# Side-chain changes in a minibinder for a putative pterin-4-alpha-carbinolamine dehydratase

The target was the putative pterin-4-alpha-carbinolamine dehydratase of Bordetella bronchiseptica.

Target sequence: MSTEFPMRIGAEVALPALQGWNAAAGRDAIEKRYRFDNFNAAFGFMARVAMFAEKMDHHPEWRNVYNRVDVTLTTHDAGGVTELDVRMAQFMDEAAGRLGATGLPARADQPRT

Starting binder sequence: SWKDELNAFISFLNTVLNALKKLRDVYKDHPKLFRAISEVIQFVKGALLVMEIVRGRTEGDFQKAKKAIERQLKEMLKELKEKIEKALQ

Backbone model:
């Protein structure tokens, strides 16, 4: 009787393992905003991440506007941040770094609750 | 060194993990407690992953992760103790 499943570790446990990620307001999730030189680099980043997400069967909440990609990671079935989110964040940071991305500061209007 | 402290904390987490596995076996015929203990086991496994990652980071990152893990584990063990006590009433 094995019950191997990802368990919530929470943003507070996860964030020290990551660089440039922040806790989301109002939920147990981690967020990062990437900026690329142009749309092609942003799309290339998203395409690489999409392939990895499909292999992991774990997909980000994200949006793209021109050269920016805003990402939120959480594990819905666990009710919060798990090791899957940490692994995805590591992959995203590596992929973005290879494409010359810079991290954007957290939005000023995202207070913690 | 803080790397020595990190190795000691990993060893501590593994000791806790092994104790939880033995505790879970005690309650193998109690599905709710077995699942509750399994959840703490999975948290500790996730914490061990975080410790391996922060090994390549800074002492400050290690201390933040350690403090957060210790606080959350303490809370989870308290809740588990309460569940066990309730089940034995």
């Amino acid at each position: 009787m094995s019950t191997e499943f990802p368990m919530r570790i929470g943003a507070e446990v996860a964030l020290p393992a990551l660089q440039g990620w922040n806790a989301a307001a109002g939920r147990d999730a981690i967020e990062k905003r990437y900026r690329f030189d142009n749309f092609n680099a942003a799309f290339g980043f998203m395409a690489r991440v999409a392939m990895f997400a499909e292999k992991m069967d774990h997909h980000p909440e994200w949006r793209n506007v021109y050269n920016r990609v805003d990402v939120t990671l959480t594990t819905h079935d666990a009710g919060g941040v798990t090791e899957l989110d940490v692994r995805m964040a590591q992959f995203m940071d590596e992929a973005a770094g290879r494409l010359g991305a810079t991290g954007l500061p957290a939005r000023a209007d995202q207070p913690r609750t | 060194s803080w790397k020595d402290e990190l190795n000691a904390f990993i060893s501590f987490l593994n000791t806790v993990l092994n104790a939880l596995k033995k505790l879970r076996d005690v309650y193998k015929d109690h599905p709710k407690l077995f699942r509750a203990i399994s959840e703490v086991i999975q948290f500790v496994k996730g914490a061990l992953l975080v410790m391996e990652i922060v090994r390549g980071r800074t002492e400050g990152d290690f201390q933040k992760a350690k403090k957060a893990i210790e606080r959350q584990l303490k809370e989870m063990l308290k809740e588990l103790k309460e569940k066990i006590e309730k089940a034995l009433q």

Every structure and binding outcome described here came from computation, and none from experiment.

## Design 1: R57L+D61M

R57L+D61M was predicted to impair binding severely relative to the starting binder, which remained the baseline. Binder loop residue R57 had hydrogen-bonded to the target's Q19 and the backbone of P16 and L18, while D61, in binder helix 3, had rested against P16. The altered binder could not be placed reliably. Leucine's side chain cannot form hydrogen bonds, a possible cause, although the methionine may also have mattered.

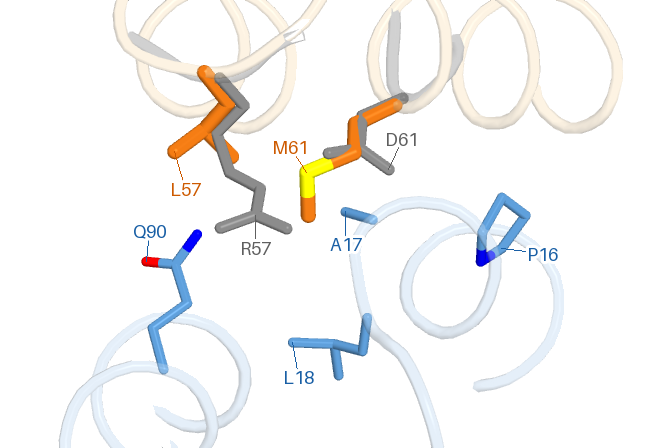
R57L+D61M near target P16, A17, L18 and Q90, with the old binder superimposed on the new placement; old side chains are gray, new ones orange and target residues blue. These views use one predicted model apiece and draw its polar contacts as dashes; the text follows the consensus of the predictions, so the two can differ.

## Design 2: S11A+D25E

S11A+D25E was predicted to improve binding and became the baseline. Neither position, both in binder helix 1, held a lasting contact with the target before or after, so direct contacts did not explain the gain. Alanine and glutamate favor helices more than serine and aspartate do, and may have steadied the fold.

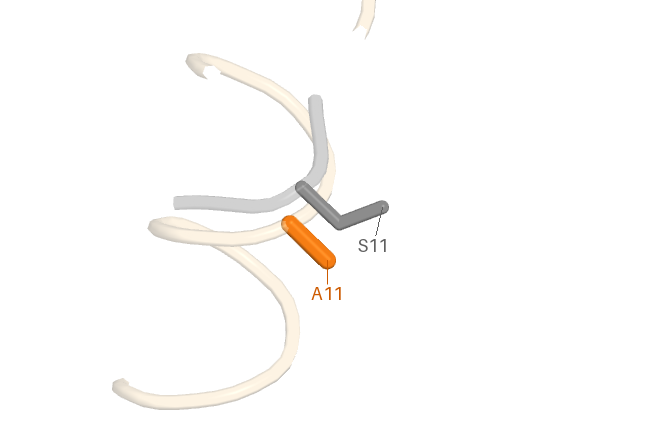
S11A, with no target residue near enough to be drawn.

## Design 3: A68R+I69L

A68R+I69L, in binder helix 3, was predicted to impair binding greatly and was dropped. R68 kept alanine's contacts with target E12 and V13 and added a hydrogen bond to the E12 backbone, while L69 still met V13. Elsewhere, binder L49 reached target V86, but binder V54 left target A17 and binder R71 lost its salt bridge to E12. The long, positive arginine may have displaced its like-charged neighbor.

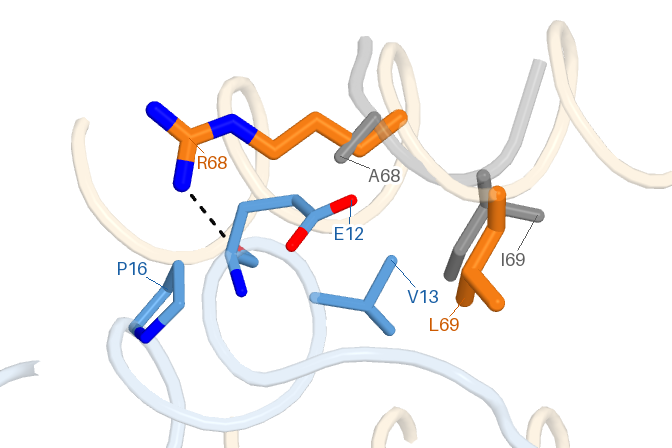
A68R+I69L beside target E12, V13 and P16.

## Design 4: F43Y+M76L

Predicted binding improved with F43Y+M76L, and both changes were carried forward. In binder helix 2, F43 had lain against target I9, whereas Y43 covered M7 as well. Position 76, in helix 3, only grazed M7 with either side chain, and binder L49 gained contact with target V86. Fuller coverage of these nonpolar residues plausibly helped, though neither change was tested alone.

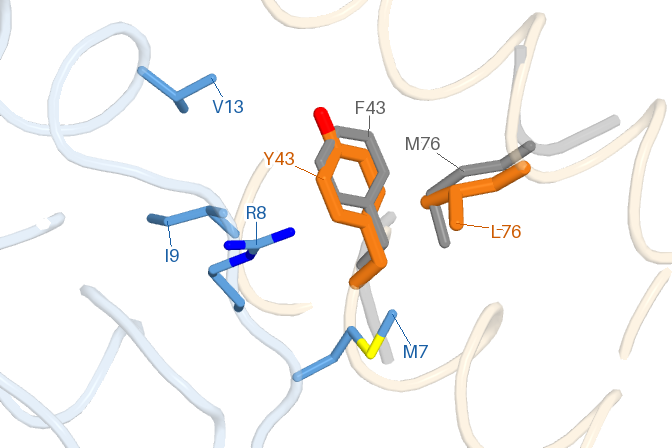
F43Y+M76L with target M7, R8, I9 and V13.

## Design 5: L49F+R57K

L49F+R57K left predicted binding essentially unchanged, and the baseline stood. In binder helix 2, F49 met target E83, V86 and R87, as leucine had. Binder R57 only brushed the target in this baseline, whereas K57 touched target A17 and hydrogen-bonded to Q19 and the L18 backbone. Binder Q42 switched its hydrogen bond from target E4 to the T3 backbone. Lysine, another long hydrogen-bond donor, seemed an adequate substitute for arginine.

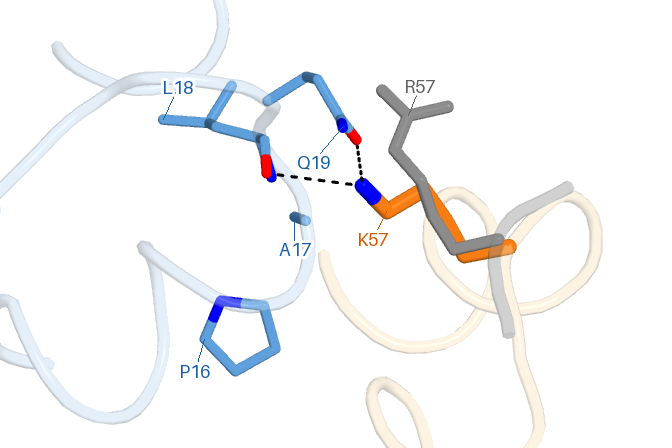
R57K beside target P16, A17, L18 and Q19.

## Design 6: E39W+A47R

E39W+A47R was predicted to impair binding sharply and was discarded. In binder helix 2, E39 had lightly touched target M7, and A47 target I9. Afterward, no dependable arrangement of the complex emerged. Tryptophan may have been too bulky, or arginine's charge unsuited to this nonpolar patch.

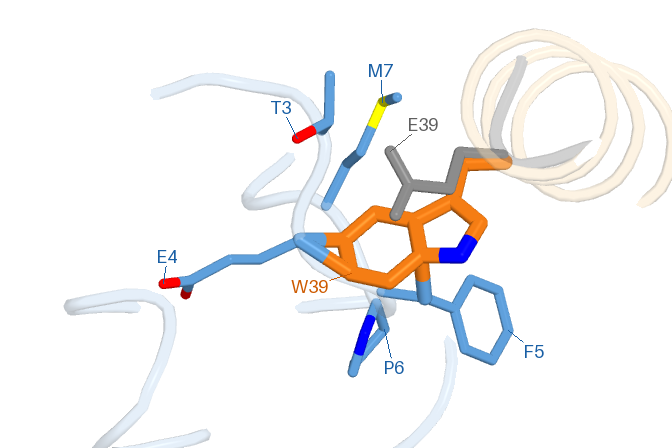
E39W with target T3, E4, F5, P6 and M7, the old binder superimposed on the new placement.

## Design 7: G46I+I53H

A large loss of predicted binding followed G46I+I53H, so neither change was kept. In binder helix 2, G46 had skimmed target I9 and E83, and I53 had leaned on target A17 and Q90. The new binder's position was uncertain. Branched isoleucine might not have fitted where glycine sat, and polar histidine might have matched A17 poorly.

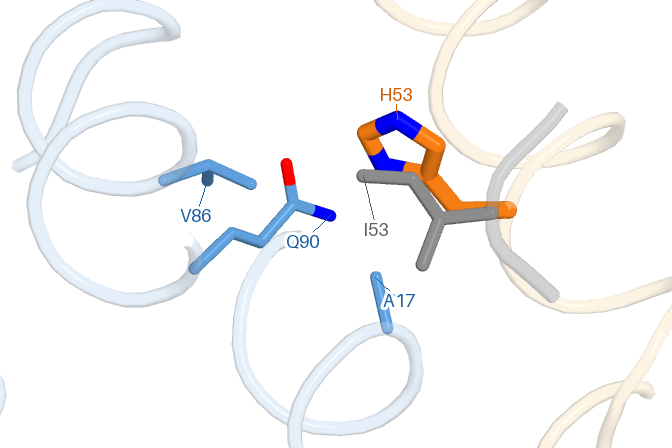
I53H near target A17, V86 and Q90.

## Design 8: Q42Y+K45H+V50M

Q42Y+K45H+V50M, all in binder helix 2, was predicted to impair binding heavily and was set aside. Q42 had hydrogen-bonded to target E4, K45 had formed a salt bridge with it, and V50 had sat against target V13. With no trustworthy model of the new complex, disruption around E4 could not be distinguished from crowding at V13.

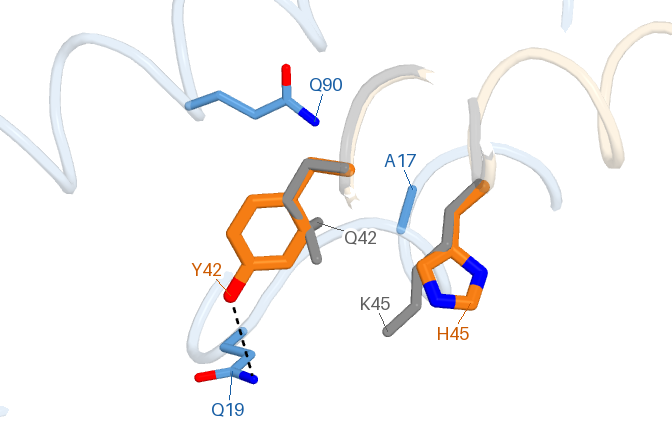
Q42Y+K45H with target A17, Q19 and Q90, the old binder superimposed on the new placement.

## Design 9: Q42W+Q72F

Q42W+Q72F was predicted to impair binding greatly, leaving the baseline in place. Binder W42 kept glutamine's hydrogen bond to target E4 and spread onto F5, P6 and E83. In binder helix 3, F72 traded a hydrogen bond to the target's I9 backbone for contact with V13. These contacts did not readily explain the loss, though either bulky side chain may have strained the fit.

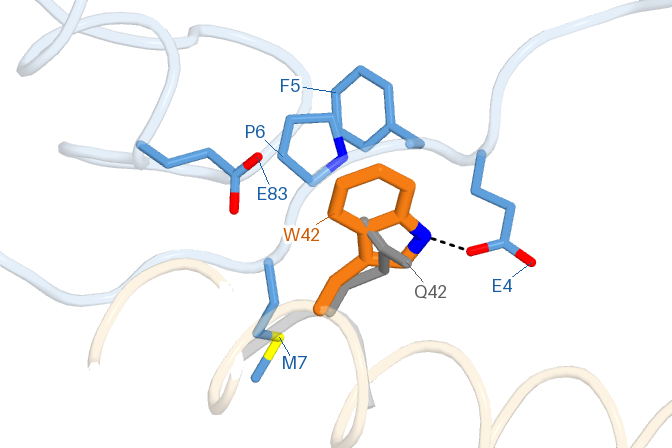
Q42W among target E4, F5, P6, M7 and E83.

## Design 10: K45R+Q72S

Predicted binding held steady with K45R+Q72S, which was not adopted. Binder R45 gave up lysine's salt bridge to target E4 and merely grazed E83. Binder S72 lost the bond to the target's I9 backbone. Those polar links therefore seemed dispensable, although new contacts from binder S38 and Q42 to target T3 may have compensated.

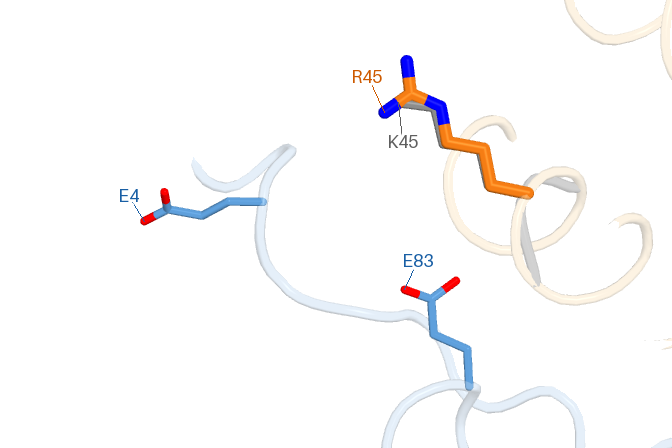
K45R with target E4 and E83.

## Design 11: Y43F+D61A

Y43F+D61A made little difference to predicted binding, and the baseline was retained. Binder F43 still covered target M7 and I9, and binder A61 still met target P16. Neither the tyrosine hydroxyl nor the aspartate charge appeared essential on these nonpolar surfaces.

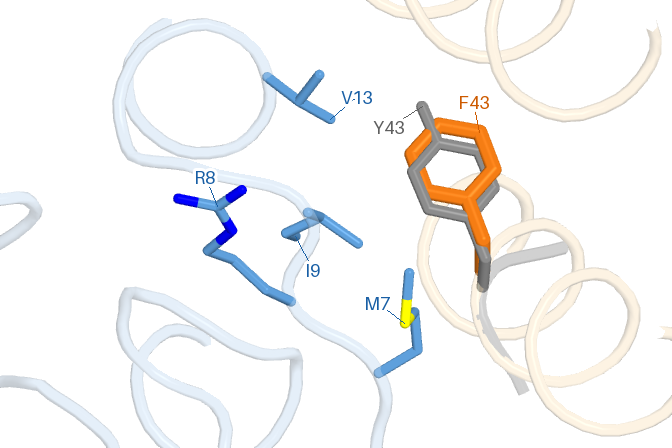
Y43F beside target M7, R8, I9 and V13.

## Design 12: H30N+L49F

H30N+L49F was predicted to leave binding about the same and was not kept. Binder loop position 30 had no stable target contact with either residue. Binder F49 again matched leucine's contacts with target E83, V86 and R87, suggesting room for either hydrophobic shape.

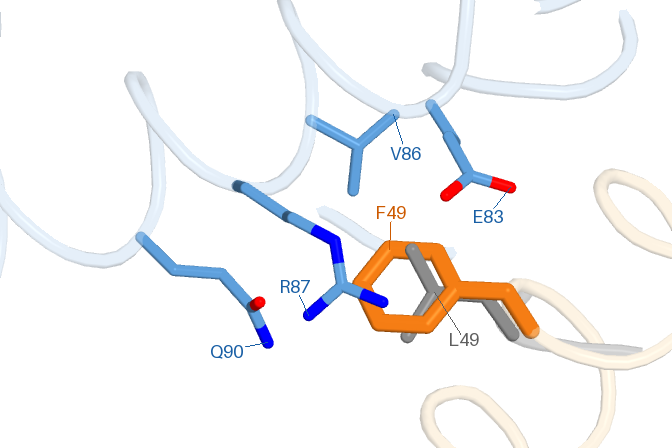
L49F with target E83, V86, R87 and Q90.

## Design 13: I53W+V54I

I53W+V54I, in binder helix 2, had no clear effect on predicted binding and was not carried forward. W53 left target A17, kept Q90 and reached E83, V86 and R87, while I54 preserved valine's contacts with target P16 and A17. Binder L49 lost its hold on V86 and R87, so tryptophan apparently took over surface that was already covered.

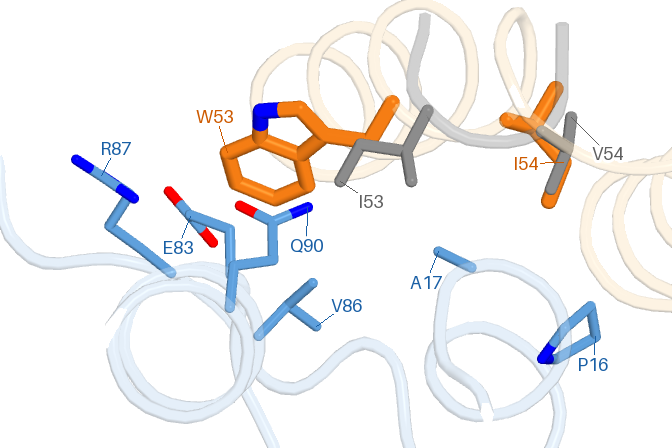
I53W+V54I near target P16, A17, E83, V86, R87 and Q90.

## Design 14: E39I+V50Y

E39I+V50Y was predicted to impair binding severely and was rejected. Binder E39 had brushed target M7 and binder V50 had fitted against target V13, but the new complex could not be modelled with confidence. As in design 8, a larger residue at 50 may have crowded V13, although the change at 39 could also have been responsible.

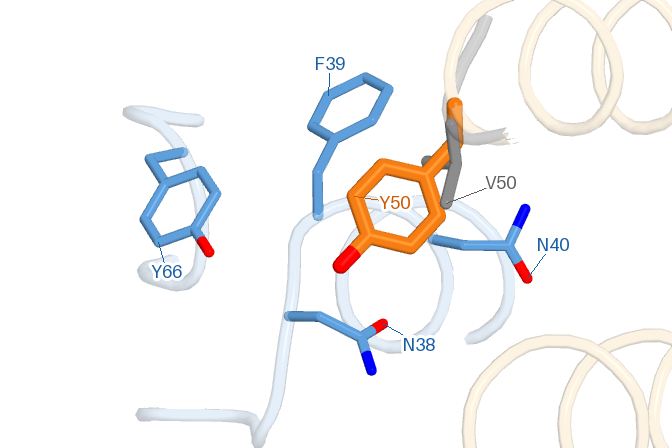
V50Y with target N38, F39, N40 and Y66, the old binder superimposed on the new placement.

## Design 15: E39Q+G46S+L49F

E39Q+G46S+L49F, all in binder helix 2, was predicted to improve binding slightly and became the baseline. Q39 settled against target M7, which glutamate had only grazed. S46 hydrogen-bonded to target E83, which glycine had scarcely reached, and F49 kept leucine's partners. Binder Q42 lost its bond to target E4, and binder I53 its contact with target Q90. Since earlier designs containing L49F were neutral, the small gain may have come from Q39 or S46, but neither was isolated.

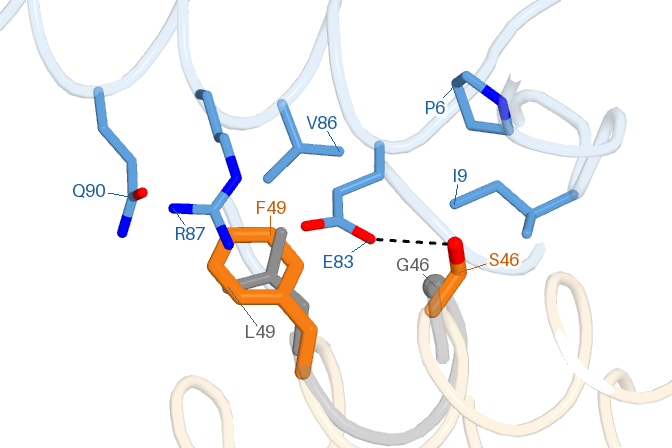
G46S+L49F with target P6, I9, E83, V86, R87 and Q90.

## The combined changes: S11A+D25E+E39Q+F43Y+G46S+L49F+M76L

Design 15, which included the changes from designs 2 and 4, was the best overall. It was predicted to bind far better than the starting binder, and its interface was modelled with confidence.

Final binder sequence: SWKDELNAFIAFLNTVLNALKKLREVYKDHPKLFRAISQVIQYVKSALFVMEIVRGRTEGDFQKAKKAIERQLKELLKELKEKIEKALQ

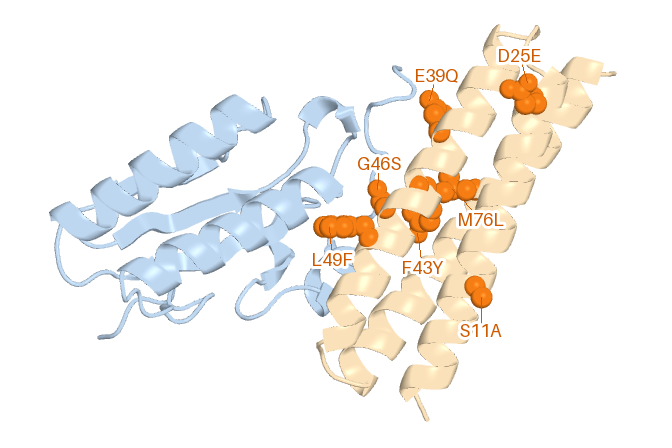
The final complex, with the target pale blue, the binder pale orange and side chains that differ from the start as orange spheres.

## What this target wants from a binder

The predictions favored a closely fitted, largely nonpolar face on binder helices 2 and 3. An aromatic residue at 43, with Q39 and L76, covered the target's M7 and I9 patch. Compact binder residues V50, A68 and I69 surrounded target V13, while I53, V54 and A65 covered the target's P16 and A17 region. Leucine or phenylalanine at 49 suited the target helix bearing E83, V86 and R87.

Around this face, the favored design paired the small binder residue S46 with target E83, binder R71 with target E12, and a long hydrogen-bond donor at 57 with the target's L18 and Q19 loop. The polar side chains at binder positions 45, 61 and 72 appeared replaceable.

The predictions disfavored designs that put large side chains at binder positions 46, 47, 50 or 68, aromatics at 42 or 72, or hydrophobic residues at 39 or 57. Each of these changes came with others, so the individual cautions remain inferences.